The target is bacterial holo-[acyl-carrier-protein] synthase: MRVIGIGTDIVAVHRIEASLTRHGEGFARRILHPDEWDGFRDSPAPAAFLAKRFAAKEAAAKALGVGIGARMSLQDACVDHDPHGRPLLRLEGRGQETAQALGVKETQISLSDERDYALAFVVMSG

The starting design is a 64-residue minibinder: SFSYNIYFESKEDALEIFKRLLRQISPELDEVAKRLFKRMAKAEGFDDGDFSDEELDEALKEVR

Predicted structure:
């Protein structure tokens, strides 16, 4: 397998928290895949949860070489976890079609965070 | 938090990833990027001493 694209992003938790305060749950709905909603609702730290998801999805778009928009929406991406708690990135819809057109066969993600920031790193391979 | 392994065979590959991060973020986040990268590298199996502040600062100078 060869690397097709790499994307990274850092998100400030306080900027996400400010957006949640200003816009409410509608803001979260614009970021999250439907399958991520239960995790968000149950999270003891909803702004931190969203910051990691937003960073992951921005990083995925960068790895595809596109912006968030018609070729990949935020909701096209879902962060799952394996039985060991490792993050997995799943693309659906337009994001999946875009990835397939580029020859992507595997998507890998790494997340790192601390109190105030989240980092995501995405590698797409084919 | 837990992270997924980045499949890089070497420290050099990991430093190239760090430079890509720097090119994709605002320079005012450089010190945050160093901290978060070290945490990511540790989660991926690198030791604490594998990425010194001096080495990361050299990568910063190459990008900035």
């Amino acid at each position: 397998m060869r690397v097709i694209g790499i994307g990274t992003d850092i998100v400030a938790v306080h900027r996400i928290e400010a957006s949640l305060t200003r816009h409410g749950e509608g803001f979260a709905r614009r970021i999250l895949h439907p399958d991520e909603w239960d995790g968000f609702r149950d999270s003891p730290a909803p702004a931190a949860f969203l910051a990691k998801r937003f960073a992951a999805k921005e990083a995925a778009a960068k790895a595809l070489g596109v912006g968030i928009g018609a070729r990949m929406s935020l909701q096209d991406a879902c962060v799952d976890h394996d039985p060991h708690g490792r993050p997995l990135l799943r693309l659906e819809g337009r994001g999946q079609e875009t990835a397939q057109a580029l020859g992507v066969k595997e998507t890998q993600i790494s997340l790192s965070d601390e109190r105030d920031y989240a980092l995501a790193f995405v590698v797409m391979s084919g | 938090s837990f992270s997924y392994n980045i499949y890089f065979e070497s420290k050099e590959d990991a430093l190239e990833i760090f430079k890509r991060l720097l090119r994709q973020i605002s320079p005012e986040l450089d010190e945050v990027a160093k901290r978060l990268f070290k945490r990511m590298a540790k989660a991926e199996g690198f030791d604490d001493g594998d990425f010194s502040d001096e080495e990361l600062d050299e990568a910063l100078k190459e990008v900035r």

The site lies mainly on the target's β-strands, where hydrophobic Ile6, Ile10, Leu119 and Phe121 sit beside polar Thr8, Ser110 and Ser112 and acidic Asp113 and Glu114. The binder meets this surface with its N-terminal strand, two helices and adjoining loops. All structures and outcomes here are computed rather than measured. Each mutant is compared with the working design, the best sequence so far.

The double mutant Leu29→His/Leu36→His is predicted to bind better and becomes the working design. In its loop, His29 keeps the leucine's packing against target Ile10 and Tyr117. In the second helix, His36 gives up contact with target Ile10, Asp113 and Glu114 and hydrogen-bonds to target Ser110 and Ser112. An imidazole plausibly suits these hydroxyls, although the two substitutions are not tested separately.

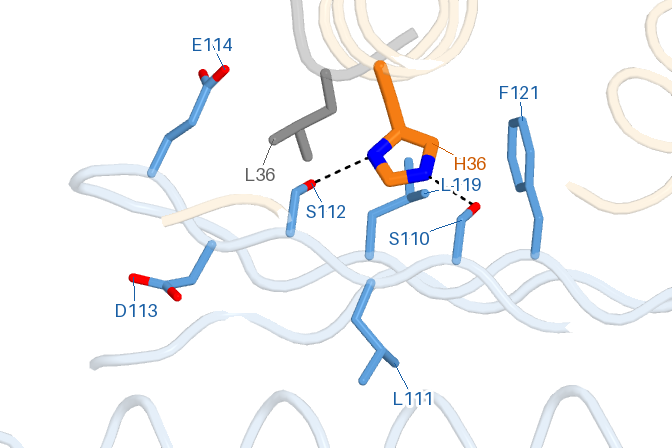
Leu36→His beside target Ser110, Ser112 and Leu119, with the old side chain gray, the new one orange and target residues blue. Throughout, dashed lines are the polar contacts of just the one model drawn; the text follows the consensus of the predictions, so the two can differ.

With Tyr4→Phe/His36→Leu, predicted affinity decreases, and both substitutions are discarded. On the binder's strand, Phe4 only grazes target Ser110, against which tyrosine packed, while Leu36 cannot make side-chain hydrogen bonds. The binder shifts, and its Ser1 loses hydrogen bonds to target Lys52 and Asp113.

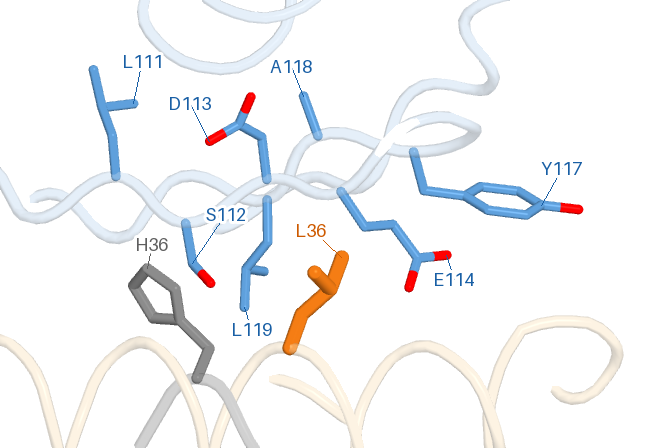
His36→Leu near target Ser112, Asp113, Glu114 and Leu119.

Tyr4→Phe/Ile6→Val is a poorer predicted binder and is set aside. Binder Ile6, in the loop after the strand, normally rests against target Gln108, Ile109, Ser110, Phe121 and Val123. The shorter valine may fill this space less well, but the mutant cannot be placed reliably, and either substitution could be responsible.

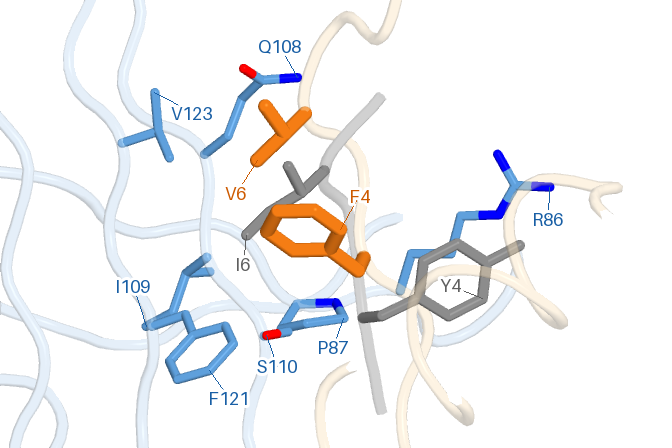
Tyr4→Phe/Ile6→Val laid onto the working design's pose, near target Gln108, Ser110, Phe121 and Val123.

Ile25→Thr is computed to be favorable and is kept. Both side chains pack from a loop against target Thr8 and Ile10, while nearby binder Leu21 exchanges packing on target Gly7 and Thr8 for a backbone hydrogen bond to Thr8. The smaller, more polar threonine may let the first helix settle against this partly polar patch.

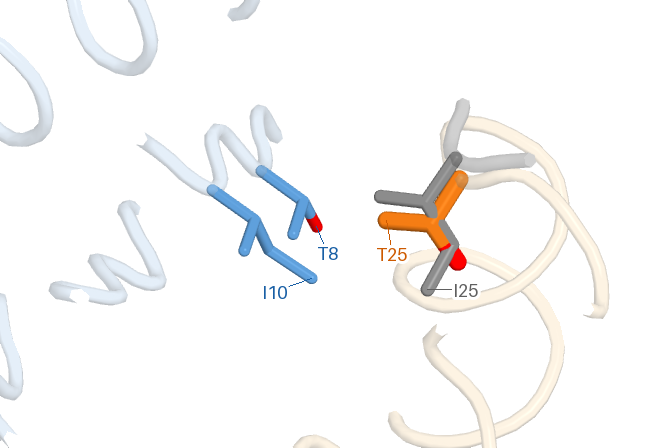
Ile25→Thr beside target Thr8 and Ile10.

Phe2→Tyr/Asn5→Lys is predicted to bind far worse and is rejected. In the working design, Phe2 lies against target Ser112, and Asn5 touches target Arg86 and hydrogen-bonds to the target backbone at Pro87 and Ile109. Lysine might be repelled by the arginine, but no dependable model of this complex emerges to support that idea.

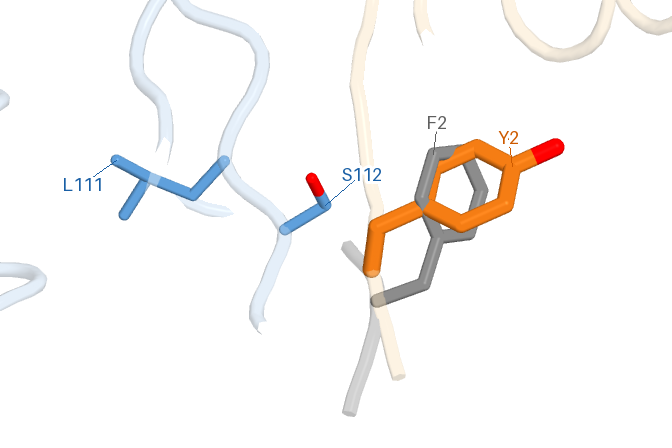
Phe2→Tyr beside target Leu111 and Ser112.

Predicted affinity increases with Leu21→Gly, which is carried forward. Leucine in the first helix packed against target Ile6 and Phe121; glycine hardly reaches them. Binder Ile17 now contacts target Phe121, while binder His36 ceases to. Glycine usually destabilizes a helix, so the gain suggests that removing bulk here allows a fit that outweighs this cost.

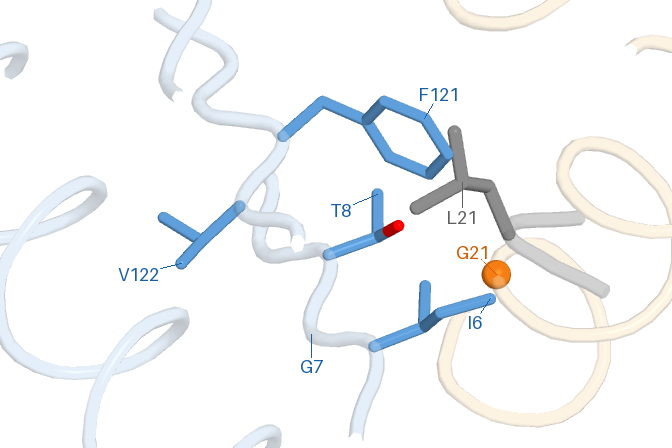
Leu21→Gly opposite target Ile6, Thr8 and Phe121.

Tyr4→Thr gives a better predicted binder and is also retained. Threonine preserves the packing on target Ser110, and binder Asn5 gains a backbone hydrogen bond to target Gln108. Because β-branched residues favor extended conformations, threonine may help the binder's strand align with the target's.

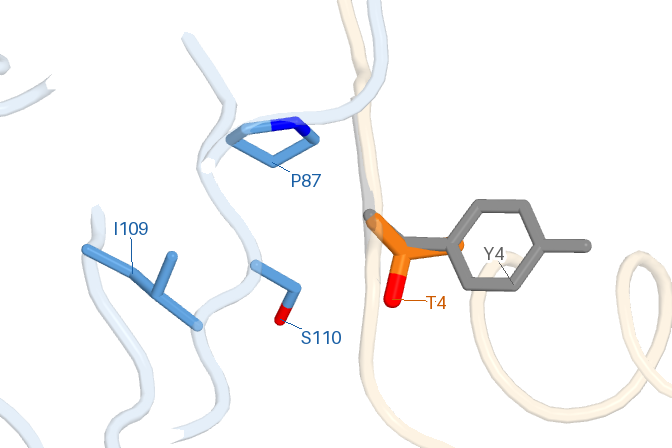
Tyr4→Thr near target Pro87, Ile109 and Ser110.

For Phe2→Tyr alone, predicted affinity is much lower, so phenylalanine stays. Either ring packs against target Ser112, and the contacts do not explain the penalty. The added hydroxyl is nevertheless sufficient for a large predicted loss, so the earlier double mutant is no proof against Lys5.

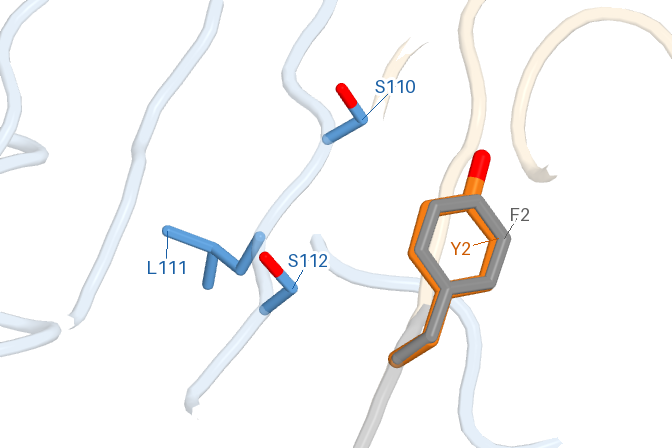
Phe2→Tyr with target Ser110, Leu111 and Ser112.

Tyr7→Val leaves predicted affinity about the same and is not adopted. This loop tyrosine only brushes target Arg86 and Gln108, and valine brushes just Gln108, consistent with a peripheral position.

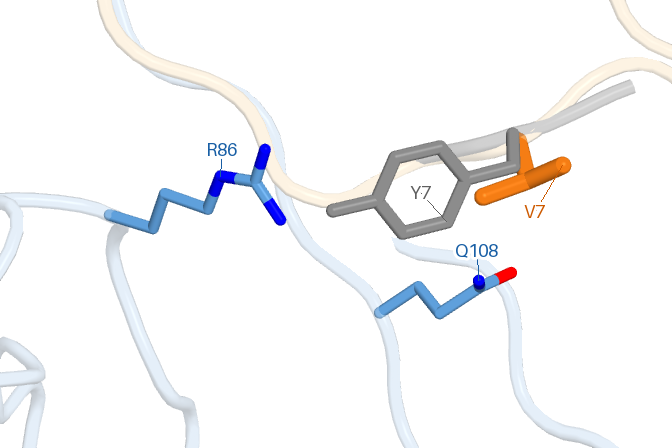
Tyr7→Val near target Arg86 and Gln108.

Asn5→Ser is computed to be roughly neutral, and asparagine remains. Serine loses the packing on target Arg86 but hydrogen-bonds to the target backbone at Pro87 and Ile109, which may compensate. The main-chain pairing with target Ile109 persists.

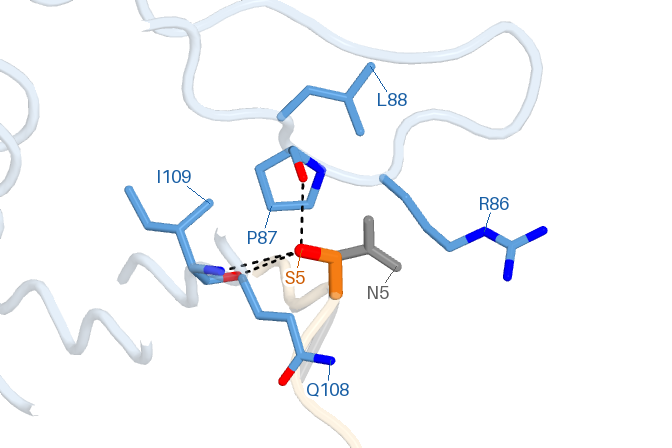
Asn5→Ser beside target Arg86, Pro87 and Ile109.

Asn5→Leu is predicted to bind about as well as the working design, which stands. Leucine packs on target Arg86, loses contact with target Pro87 and preserves the same main-chain pairing. Tolerance of both serine and leucine suggests that the backbone matters more here than the side chain.

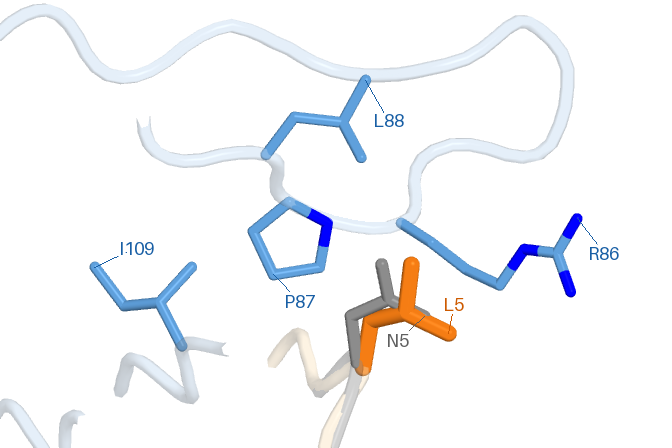
Asn5→Leu beside target Arg86, Pro87 and Ile109.

With Gly21→Tyr, predicted affinity decreases sharply, and glycine is kept. The ring packs against target Thr8 and Phe121, but the backbone hydrogen bond to Thr8 disappears. Binder Phe2, Ile17 and Val32 also lose their respective contacts with target Ser112, Ile6 and Tyr117. As the comparison with leucine suggested, a large side chain here probably disturbs the seating of the wider interface.

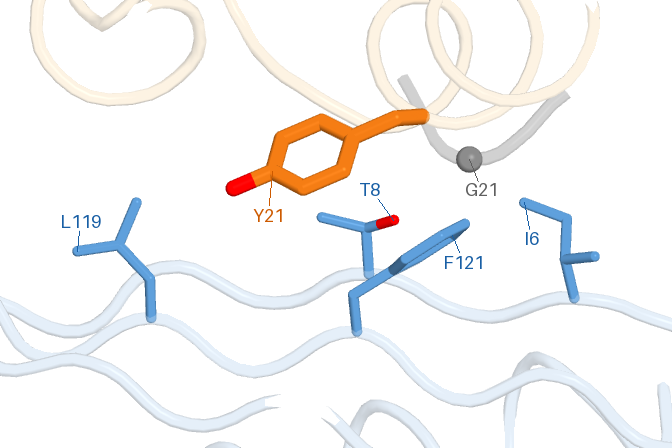
Gly21→Tyr opposite target Ile6, Thr8, Leu119 and Phe121.

Predicted affinity is higher for Ser3→Glu/Val32→Leu, which becomes the working design. Glu3 maintains the strand's backbone pairing with target Leu111, packs against that residue, and adds a hydrogen bond to target His81 and a backbone hydrogen bond to target Ser110. In the second helix, Leu32 reaches target Ile10 and Glu114 as well as Tyr117, which valine already touched. Both longer side chains find new partners, so either or both may contribute.

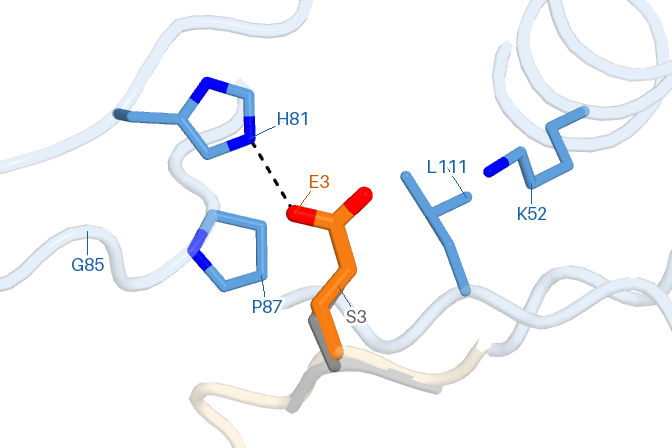
Ser3→Glu among target Lys52, His81, Pro87 and Leu111.

Asn5→Ser/Glu28→Lys makes little difference to predicted affinity and is not retained. Ser5 again trades packing on target Arg86 for a further hydrogen bond to the target backbone. Binder loop position 28 has no persistent target partner with either charge, which probably explains why the reversal is tolerated.

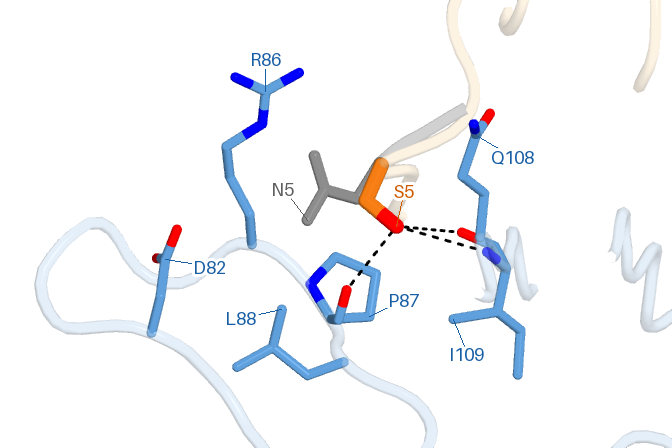
Asn5→Ser near target Arg86, Pro87, Gln108 and Ile109.

Asn5→Ser/Tyr7→Val is a comparable predicted binder, leaving the working design unchanged. Ser5 behaves as before, and Val7 gains a backbone hydrogen bond to target Gln108. Binder Glu3 and Thr4, however, lose hydrogen bonds to target Ser110, so gains and losses may cancel.

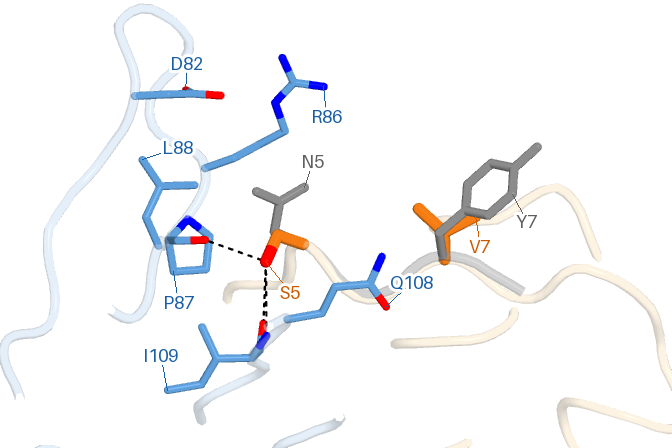
Asn5→Ser/Tyr7→Val with target Arg86, Pro87, Gln108 and Ile109.

After Thr25→Ser, predicted affinity is essentially unchanged, and threonine stays. Lacking the methyl group, serine no longer packs on target Thr8 and Ile10, and binder Gln24 loses its hydrogen bonds to the target backbone. New packing of binder Leu22 on target Phe121 and binder Leu32 on target Leu119 may make up the difference.

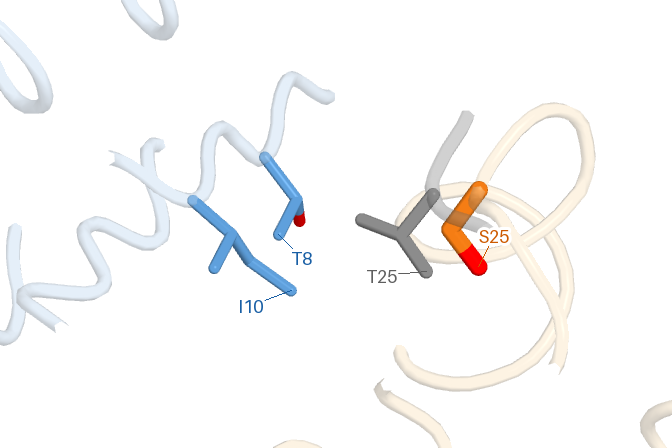
Thr25→Ser beside target Thr8 and Ile10.

Asn5→Ser/Glu55→Asp is computed to be about neutral and is not carried forward. Ser5 hydrogen-bonds to target Pro87, Gln108 and Ile109, while the hydrogen bonds from binder Glu3 and Thr4 to target Ser110 lapse. Position 55, in the binder's third helix, makes no lasting target contact with either acidic side chain.

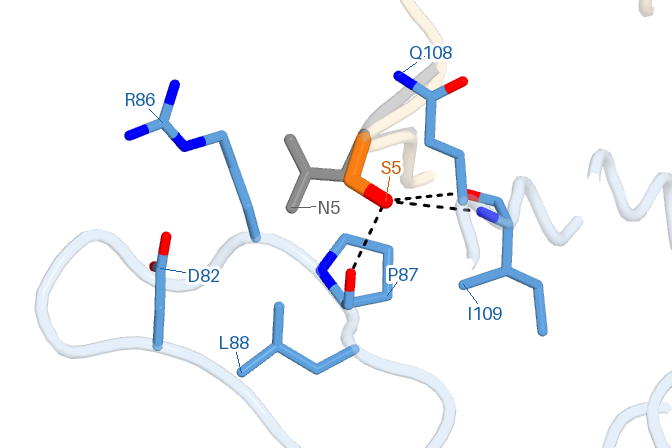
Asn5→Ser among target Arg86, Pro87, Gln108 and Ile109.

The best design overall carries Ser3→Glu/Tyr4→Thr/Leu21→Gly/Ile25→Thr/Leu29→His/Val32→Leu/Leu36→His. Its interface is modelled with confidence, and it is predicted to bind far better than the starting design.

Its sequence is: SFETNIYFESKEDALEIFKRGLRQTSPEHDELAKRHFKRMAKAEGFDDGDFSDEELDEALKEVR

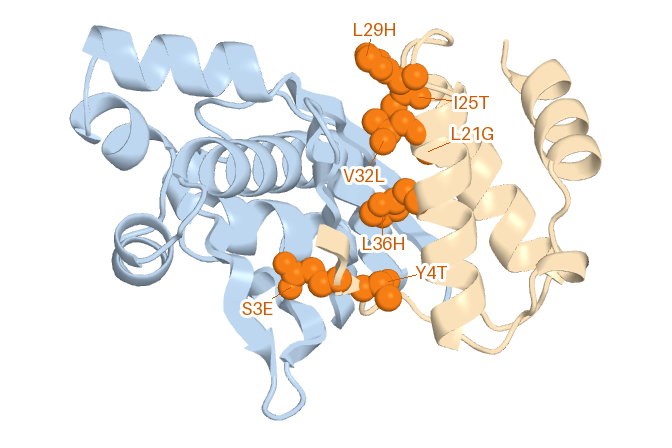
The final complex, with the target pale blue, the binder pale orange and side chains that differ from the start as orange spheres.

Against this target, the predictions favor an extended binder segment whose backbone at positions 1, 3 and 5 pairs with target Asp113, Leu111 and Ile109. Along it, they prefer phenylalanine at position 2 and threonine at 4, with binder Ile6 reaching target Phe121 and Val123. In and just after the first helix, they favor glycine at 21 and a small polar residue at 25, while binder Ile17 covers target Ile6 and Phe121.

The favored second helix offers leucine at 32 to target Ile10 and Tyr117, arginine at 35 to target Glu114, histidine at 36 to target Ser110 and Ser112, and methionine at 40 to target Phe121. Binder Arg35 and Met40 are never varied. Binder His36 is introduced only alongside His29, and Leu32 only alongside Glu3, whose long polar side chain reaches target His81.

Binder positions 5, 7, 28 and 55 tolerate some change without predicted gain. The predictions disfavor Phe4 combined with either Val6 or Leu36, and weigh most heavily against tyrosine at binder position 2 and a bulky ring at position 21.